# A nanobody against a DsbA family protein

The target is a DsbA family protein: MNAPLTLVEYGDYQCPYCGAAYPEVKKVQKNLGPELRFVFRNFPLTNIHEHAMTAAETAEAAAVQQKFWPMHDFLYEHQAGLGDPNIALSYAKKLGLDTQKFEREIAQHTYQKRIKEDFMSGVKSGVNGTPTFYVNGVRHDGEAVAKALIEALGNSKQ

The starting nanobody (VHH), numbered sequentially along its chain, is: QVQLQESGGGLVQAGDSLRLSCAASGRTRGIFTMGWFRQAPGKEREFVAGIILTFGVTHYADFVKGRFTISRDNVKNTVYLQMNSLKPEDTAVYYCAAGYRLHGLDKPELYAYWGQGTQVTVSS

All structures and outcomes here are computed rather than measured, with each effect judged at the interface of a predicted complex.

## The CDR loops around target Phe43, Asn47 and Phe119

Design 1 makes p.Leu102Lys in CDR3 and ranks worse than the starting nanobody, which remains the baseline. Binder Leu102 rests against target Phe43 and Asn128, and its backbone hydrogen-bonds to that asparagine. With lysine, the model cannot place the nanobody reliably. A likely reason is that a charged amine is costly to bury beside an aromatic ring that suits leucine's hydrocarbon.

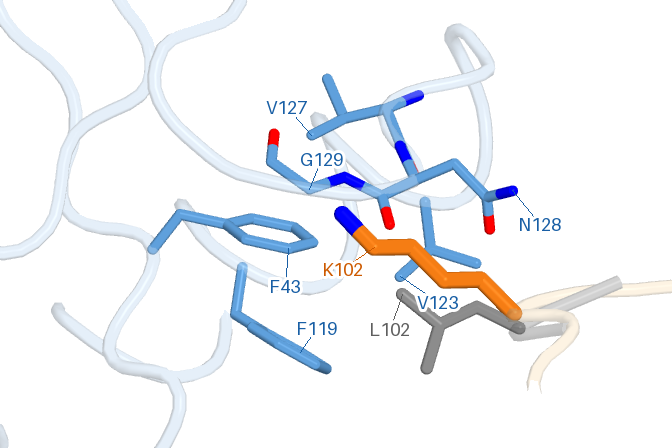
The p.Leu102Lys replacement is overlaid on the baseline pose, with the old side chain gray, the new one orange, and target residues including Phe43 and Asn128 blue. The close-ups each come from a single predicted structure, whose polar contacts are dashed; some don't hold up in repeat predictions, and the text doesn't count them.

Design 2, p.Ile52Gly + p.Leu53Asn in CDR2, is less likely to bind, by the model. Binder Ile52 lies against target Phe119 and Val123, while binder Leu53 only grazes target Asn47. No dependable pose emerges for the variant. Glycine removes the side chain that covers those hydrophobic residues, which may be the greater cost, though the two replacements are not separated.

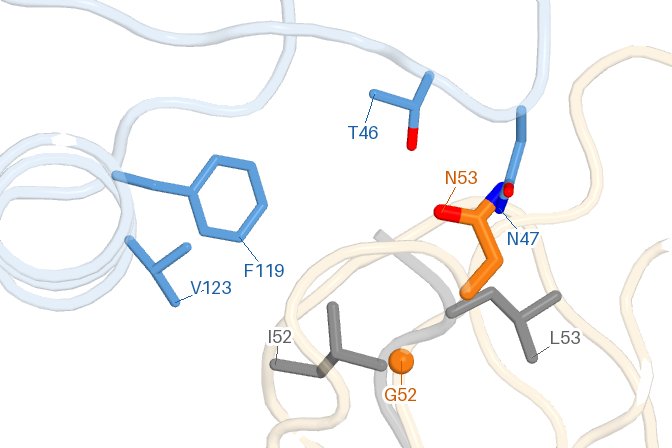
The p.Ile52Gly + p.Leu53Asn pair is laid onto the baseline pose near target Asn47, Phe119 and Val123.

Design 3 makes p.Thr54Ile in CDR2, and the modelled interaction gets much stronger. Binder Thr54 contacts only target Phe119, whereas isoleucine keeps that contact and also reaches target Leu45 and Asn47. Both side chains branch at the beta carbon, but isoleucine has an ethyl group in place of the hydroxyl. That extra nonpolar bulk appears to bridge the target's helix and its neighbouring loop. This design becomes the baseline.

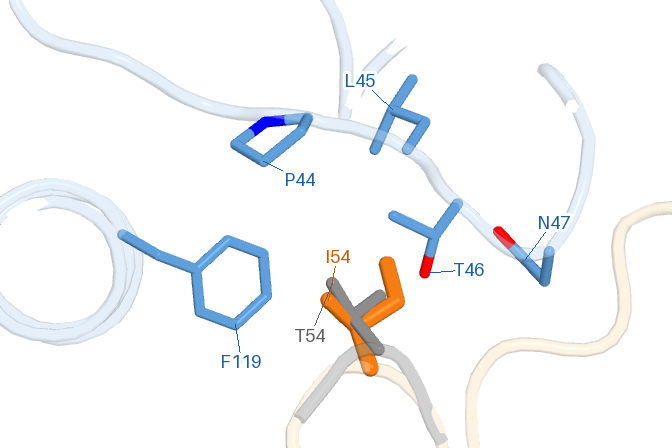
The p.Thr54Ile replacement is shown with target Leu45, Asn47 and Phe119.

Design 4, p.Gly30Trp + p.Phe32Tyr in CDR1, is predicted to diminish binding sharply. In the baseline, binder Gly30 skims target Asn47 and Ile48, and binder Phe32 lies against both of them and target Leu45. The variant has no reliable placement. Tryptophan may crowd the loop or change its shape, or the tyrosine hydroxyl may lack a partner. Neither replacement is kept.

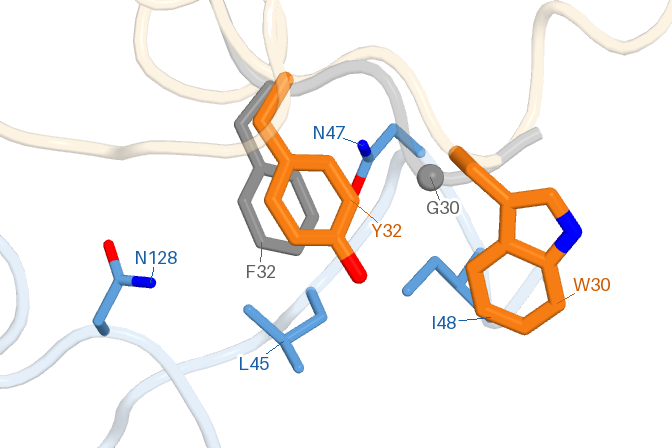
The p.Gly30Trp + p.Phe32Tyr pair is overlaid on the baseline pose beside target Leu45, Asn47 and Ile48.

Design 5 combines p.Gly56Asp + p.Val57Pro + p.Arg101Asn and ranks better. In CDR2, binder position 56 has no consistent target contact before or after, and Pro57 takes over valine's contact with target Met120. In CDR3, Asn101 hydrogen-bonds to target Asn128, which the arginine only brushes. The shorter amide may suit that partner, and proline may stiffen CDR2, but no single replacement can take the credit. All three enter the baseline.

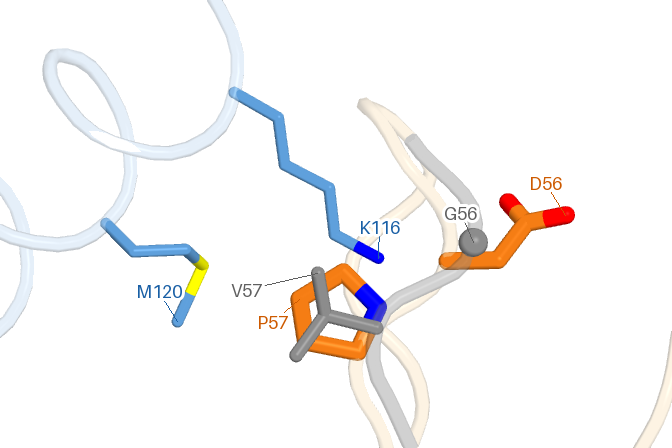
The p.Gly56Asp + p.Val57Pro replacements appear with target Lys116 and Met120.

## CDR2 and CDR3 along the target helix and Asn128 loop

Design 6, p.Ile54Leu + p.Leu102Asp, is expected to hurt badly and is set aside. Binder Ile54 spans target Leu45, Asn47 and Phe119, and binder Leu102 covers target Phe43 and Asn128. The model finds no convincing arrangement for the variant. Burying a carboxylate beside phenylalanine is usually unfavorable, and leucine's different branching at position 54 could add to the cost.

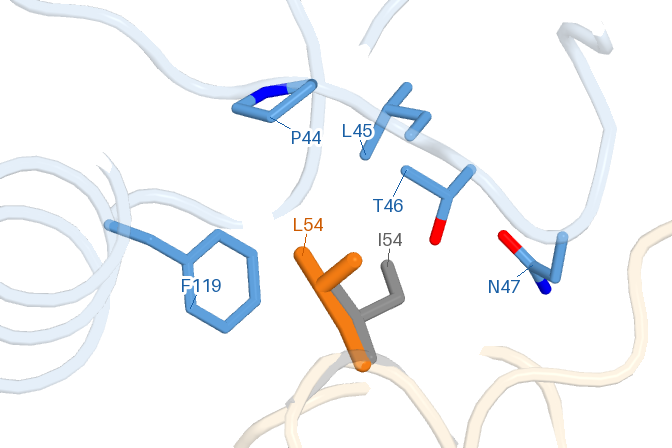
The p.Ile54Leu replacement is laid onto the baseline pose among target Leu45, Asn47 and Phe119.

With design 7, p.Phe55Glu + p.Leu102Ser + p.His103Tyr, the modelled interaction gets far weaker. Binder Phe55 sits among target Met53, Ile115, Lys116 and Phe119. Binder His103 touches target Val123, Gly126, Val127 and Asn128, with a hydrogen bond to the Val127 backbone. The new pose is too uncertain to read. Trading hydrophobic side chains for polar ones in both CDR2 and CDR3 plausibly undermines the fit, and tyrosine may not reproduce histidine's bond. The baseline stays.

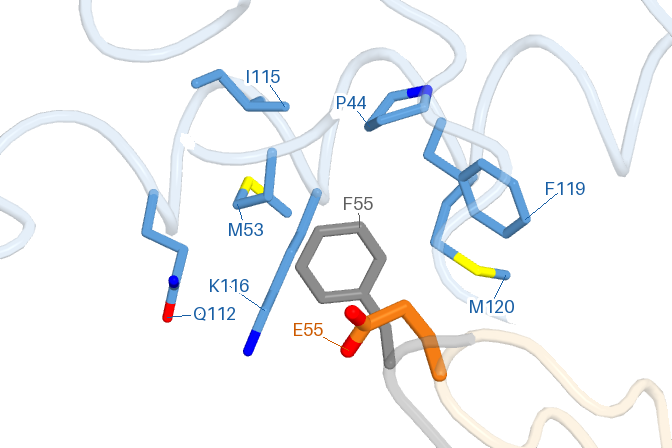
The p.Phe55Glu replacement is drawn with target Met53, Ile115, Lys116 and Phe119.

Design 8, p.Phe55Tyr + p.Asn101His, ranks far worse and is dropped. The baseline has binder Phe55 against target Met53 and the helix, and binder Asn101 bonded to target Asn128, while the variant cannot be positioned with confidence. The ring's largely nonpolar surroundings may not accept even an added hydroxyl, although the histidine could also contribute.

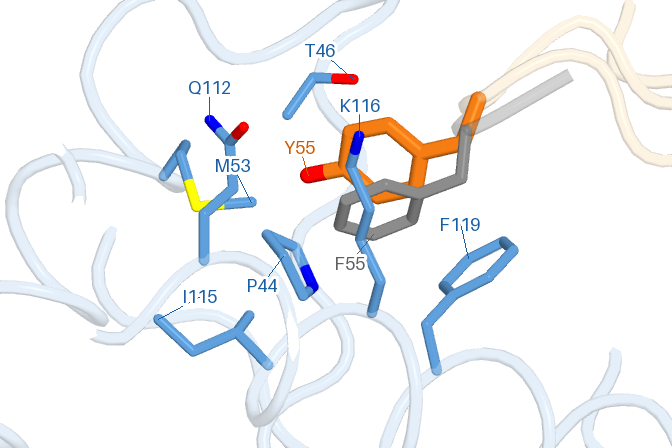
The p.Phe55Tyr replacement is shown among target Pro44, Met53, Ile115 and Phe119.

## The flanks at target Ile48 and Met120

Design 9 makes p.Arg29Val + p.Asn101Phe and is predicted to diminish binding. Binder Val29 still contacts target Ile48, as arginine does, but binder Phe101 loses the hydrogen bond to target Asn128 and hardly reaches it. Nearby, binder His103 gives up its bond to the target Val127 backbone and its packing against target Val123 and Asn128, while gaining a backbone hydrogen bond to Asn128. This suggests that the bulky ring disturbs the seating of CDR3. The baseline is unchanged.

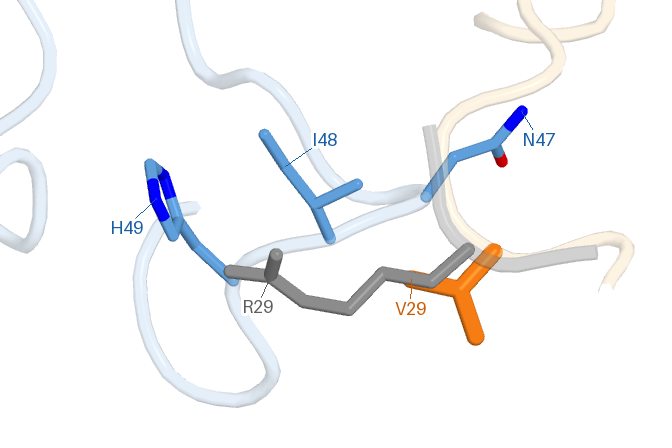
The p.Arg29Val replacement appears beside target Asn47, Ile48 and His49.

Design 10, p.Arg29Lys + p.Phe32Val in CDR1, is more likely to bind, by the model, and becomes the baseline. Binder Lys29 preserves both the positive charge and the contact with target Ile48. Binder Val32 touches target Asn47 but lacks phenylalanine's contact with target Leu45. The contacts do not explain the gain, although they suggest that an aromatic ring is unnecessary at position 32.

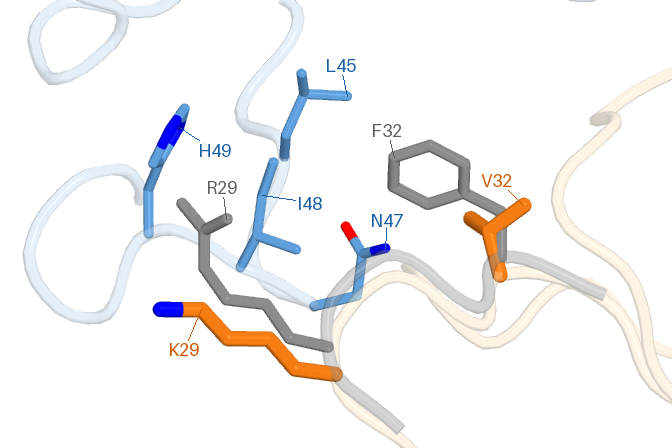
The p.Arg29Lys + p.Phe32Val pair is shown with target Leu45, Asn47 and Ile48.

Design 11, p.Gly30Asp + p.Pro57Ile, is expected to hurt and is not carried forward. Binder Asp30, like glycine, makes only glancing contact with target Asn47 and Ile48. Binder Ile57 keeps the contact with target Met120 and adds Phe119, but binder Val32 loses target Asn47. The added contact in CDR2 may come at the expense of CDR1, or glycine and proline may matter for loop shape.

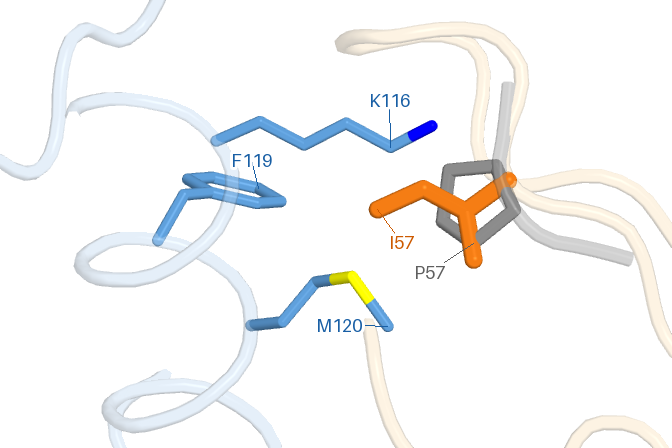
The p.Pro57Ile replacement is drawn near target Lys116, Phe119 and Met120.

## The surface around target Phe119, Val123 and Asn128

Design 12 makes p.Asn101Leu + p.Leu102Tyr and ranks far worse, so the baseline holds. Binder Asn101 only grazes target Asn128 in this baseline, and leucine makes fuller contact. Binder Tyr102 keeps its predecessor's contacts and adds target Leu45, Phe119 and Val123, while binder Ile52 also picks up target Val123. However, target Asn47 loses its hydrogen bond with the binder Ile31 backbone and its contacts with binder Val32 and Ile54. The large ring may be levering the nanobody away from that loop, so more local contact need not mean a better interface.

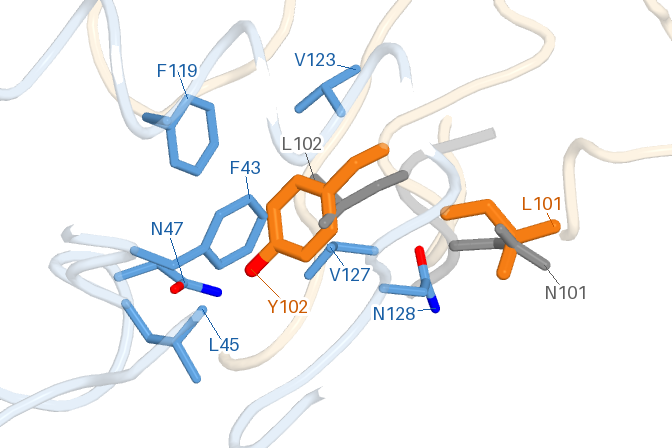
The p.Asn101Leu + p.Leu102Tyr pair appears with target Phe43, Leu45, Phe119, Val123 and Asn128.

Design 13, p.Leu102Met + p.His103Gln, is predicted to boost binding and becomes the baseline. Binder Met102 retains leucine's interactions with target Phe43 and Asn128 and extends to Phe119 and Val123. Binder Gln103 packs less widely than histidine, keeping target Gly126, but it hydrogen-bonds to the backbone of target Val123 as well as Val127. The binder Tyr100 backbone also gains a bond to target Asn128. Glutamine's flexible amide seems well matched to the exposed main chain where the target helix gives way to a loop.

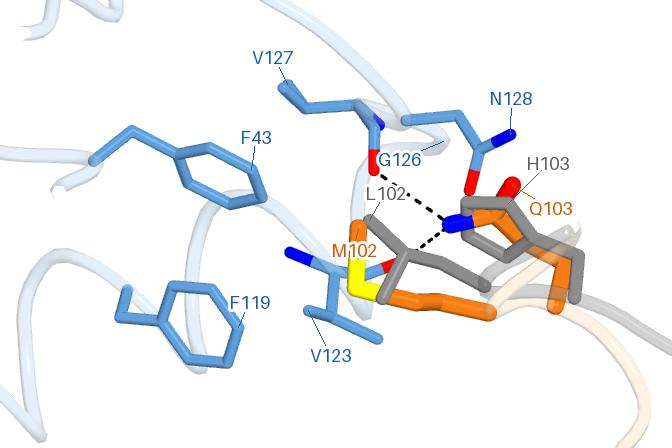
The p.Leu102Met + p.His103Gln pair is shown with target Phe43, Phe119, Val123, Gly126, Val127 and Asn128.

Design 14, p.Ile31Tyr + p.Ile52Phe + p.Phe55Asp, is much less likely to bind, by the model, and is discarded. Binder Ile31 bonds through its backbone to target Asn47, binder Ile52 meets target Phe119 and Val123, and binder Phe55 nestles among target Pro44, Met53, Ile115, Lys116 and Phe119. No trustworthy pose results. Aspartate in the ring's mostly hydrophobic site is a plausible cause, as is crowding by the two new aromatics.

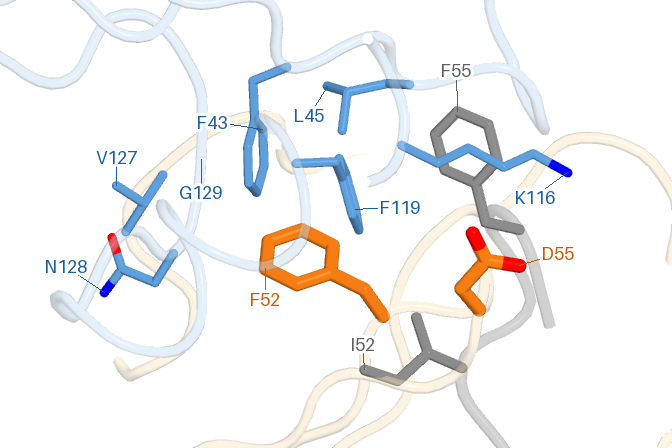
The p.Ile52Phe + p.Phe55Asp replacements are drawn with target residues including Phe43, Leu45, Lys116 and Phe119.

Design 15 makes p.Asn101Leu alone and ranks about the same, so Asn101 stays. Both side chains merely brush target Asn128. That residue gains a hydrogen bond with binder Gln103 but loses its bond to binder Tyr100 and its packing with binder Met102. Binder Val32 also loses target Asn47. Leucine's neutrality here points to Tyr102 as the main problem in design 12, though the baselines differ.

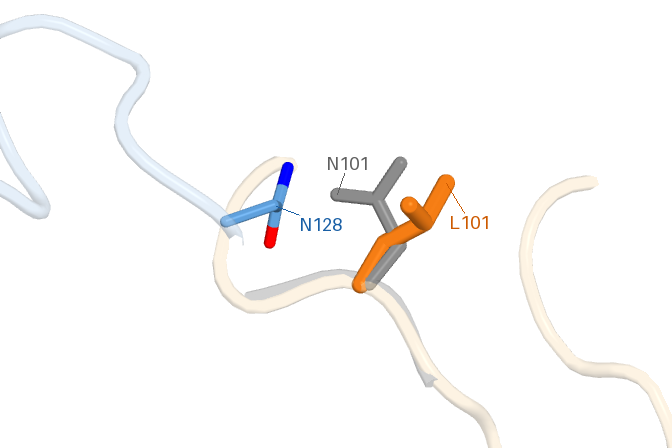
The p.Asn101Leu replacement appears next to target Asn128.

Design 16, p.Met102Leu, leaves the modelled interaction essentially unchanged, and the baseline keeps methionine. The restored leucine contacts the same target residues, Phe43, Phe119, Val123 and Asn128, and keeps its backbone hydrogen bond, although binder Tyr100 loses its own bond to target Asn128. Since leucine does about as well with Gln103 present, the gain in design 13 probably comes mostly from the glutamine.

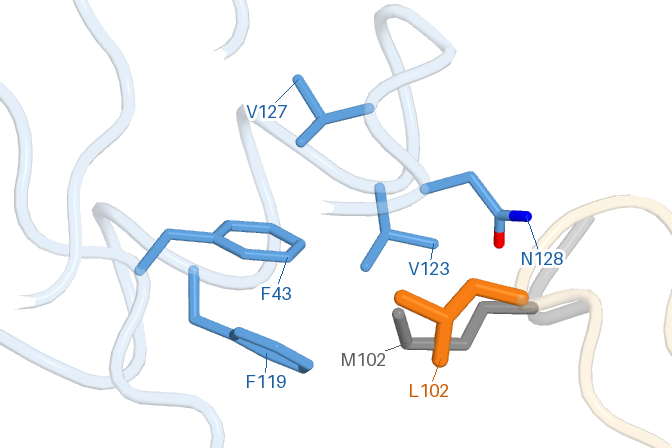
The p.Met102Leu replacement is shown among target Phe43, Phe119, Val123 and Asn128.

Design 17, p.Ile54Pro + p.Phe55Arg + p.Asn101Ser, is expected to hurt greatly and is not kept. Binder Ile54 and Phe55 together cover the surface from target Pro44 and Leu45 to Phe119, whereas binder Asn101 scarcely meets target Asn128. The model gives the variant no secure placement. The CDR2 replacements are the likelier cause, since proline constrains the backbone and arginine brings positive charge to a hydrophobic site beside target Lys116.

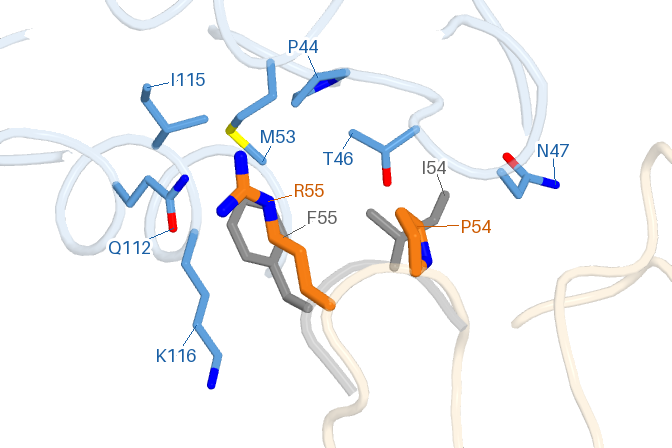
The p.Ile54Pro + p.Phe55Arg replacements are overlaid on the baseline pose near target Pro44, Asn47, Met53, Ile115 and Lys116.

In design 18, p.Ile52Leu + p.Ile54Leu, the modelled interaction gets much weaker, and the baseline stands. Binder Leu52 keeps target Val123 but loses Phe119, while binder Leu54 touches the same residues as isoleucine. Elsewhere, binder Val32 loses target Asn47 and binder Phe55 loses target Ile115. Leucine and isoleucine are isomers, so shape is the likely explanation: beta branching at one or both positions may hold CDR2 in register.

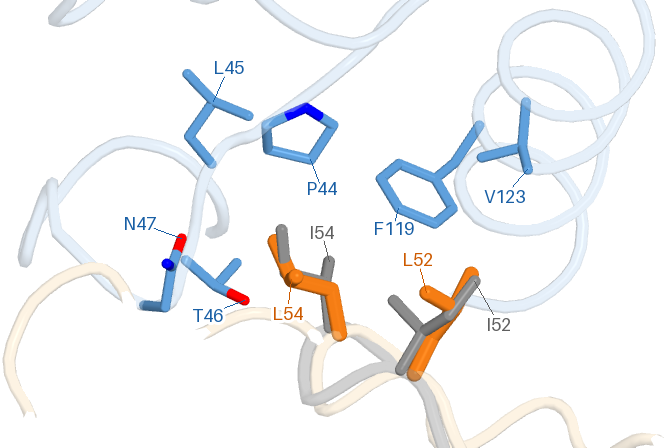
The p.Ile52Leu + p.Ile54Leu pair is drawn with target Leu45, Asn47, Phe119 and Val123.

## The whole interface

The best overall is design 13, which ranks far better than the start and has a confidently predicted interface. It carries p.Arg29Lys + p.Phe32Val + p.Thr54Ile + p.Gly56Asp + p.Val57Pro + p.Arg101Asn + p.Leu102Met + p.His103Gln.

Its sequence is: QVQLQESGGGLVQAGDSLRLSCAASGRTKGIVTMGWFRQAPGKEREFVAGIILIFDPTHYADFVKGRFTISRDNVKNTVYLQMNSLKPEDTAVYYCAAGYNMQGLDKPELYAYWGQGTQVTVSS

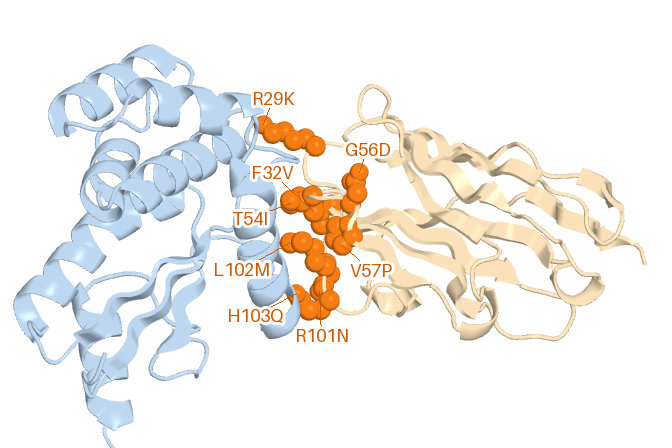
The whole final complex shows the target in pale blue and the binder in pale orange, with side chains that differ from the start as orange spheres.

The predictions favor a closely fitted hydrophobic cluster around target Phe119, made of binder Ile52, Ile54, Phe55 and methionine or leucine at 102. Ile54, which links that target residue to Leu45 and Asn47, has the clearest support, with a large gain on its own. At the edges, binder Pro57 meets target Met120 and binder Lys29 meets target Ile48.

Around this cluster, the predictions favor hydrogen bonds involving the main chain. Binder Gln103 reaches the backbone of target Val123 and Val127, the binder backbone at 100 and 102 engages target Asn128, and the binder backbone at 31 engages target Asn47. Valine suffices at binder position 32, and position 101 accepts asparagine or leucine.

The predictions argue against charge at binder position 102. With less certainty, because these replacements come in combinations, they also disfavor serine or tyrosine there, polar or charged substitutes for Phe55, reshaping the isoleucines at 52 and 54, and added aromatic bulk in CDR1. Extra contact appears useful only when the binder stays seated on the target's Asn47 loop.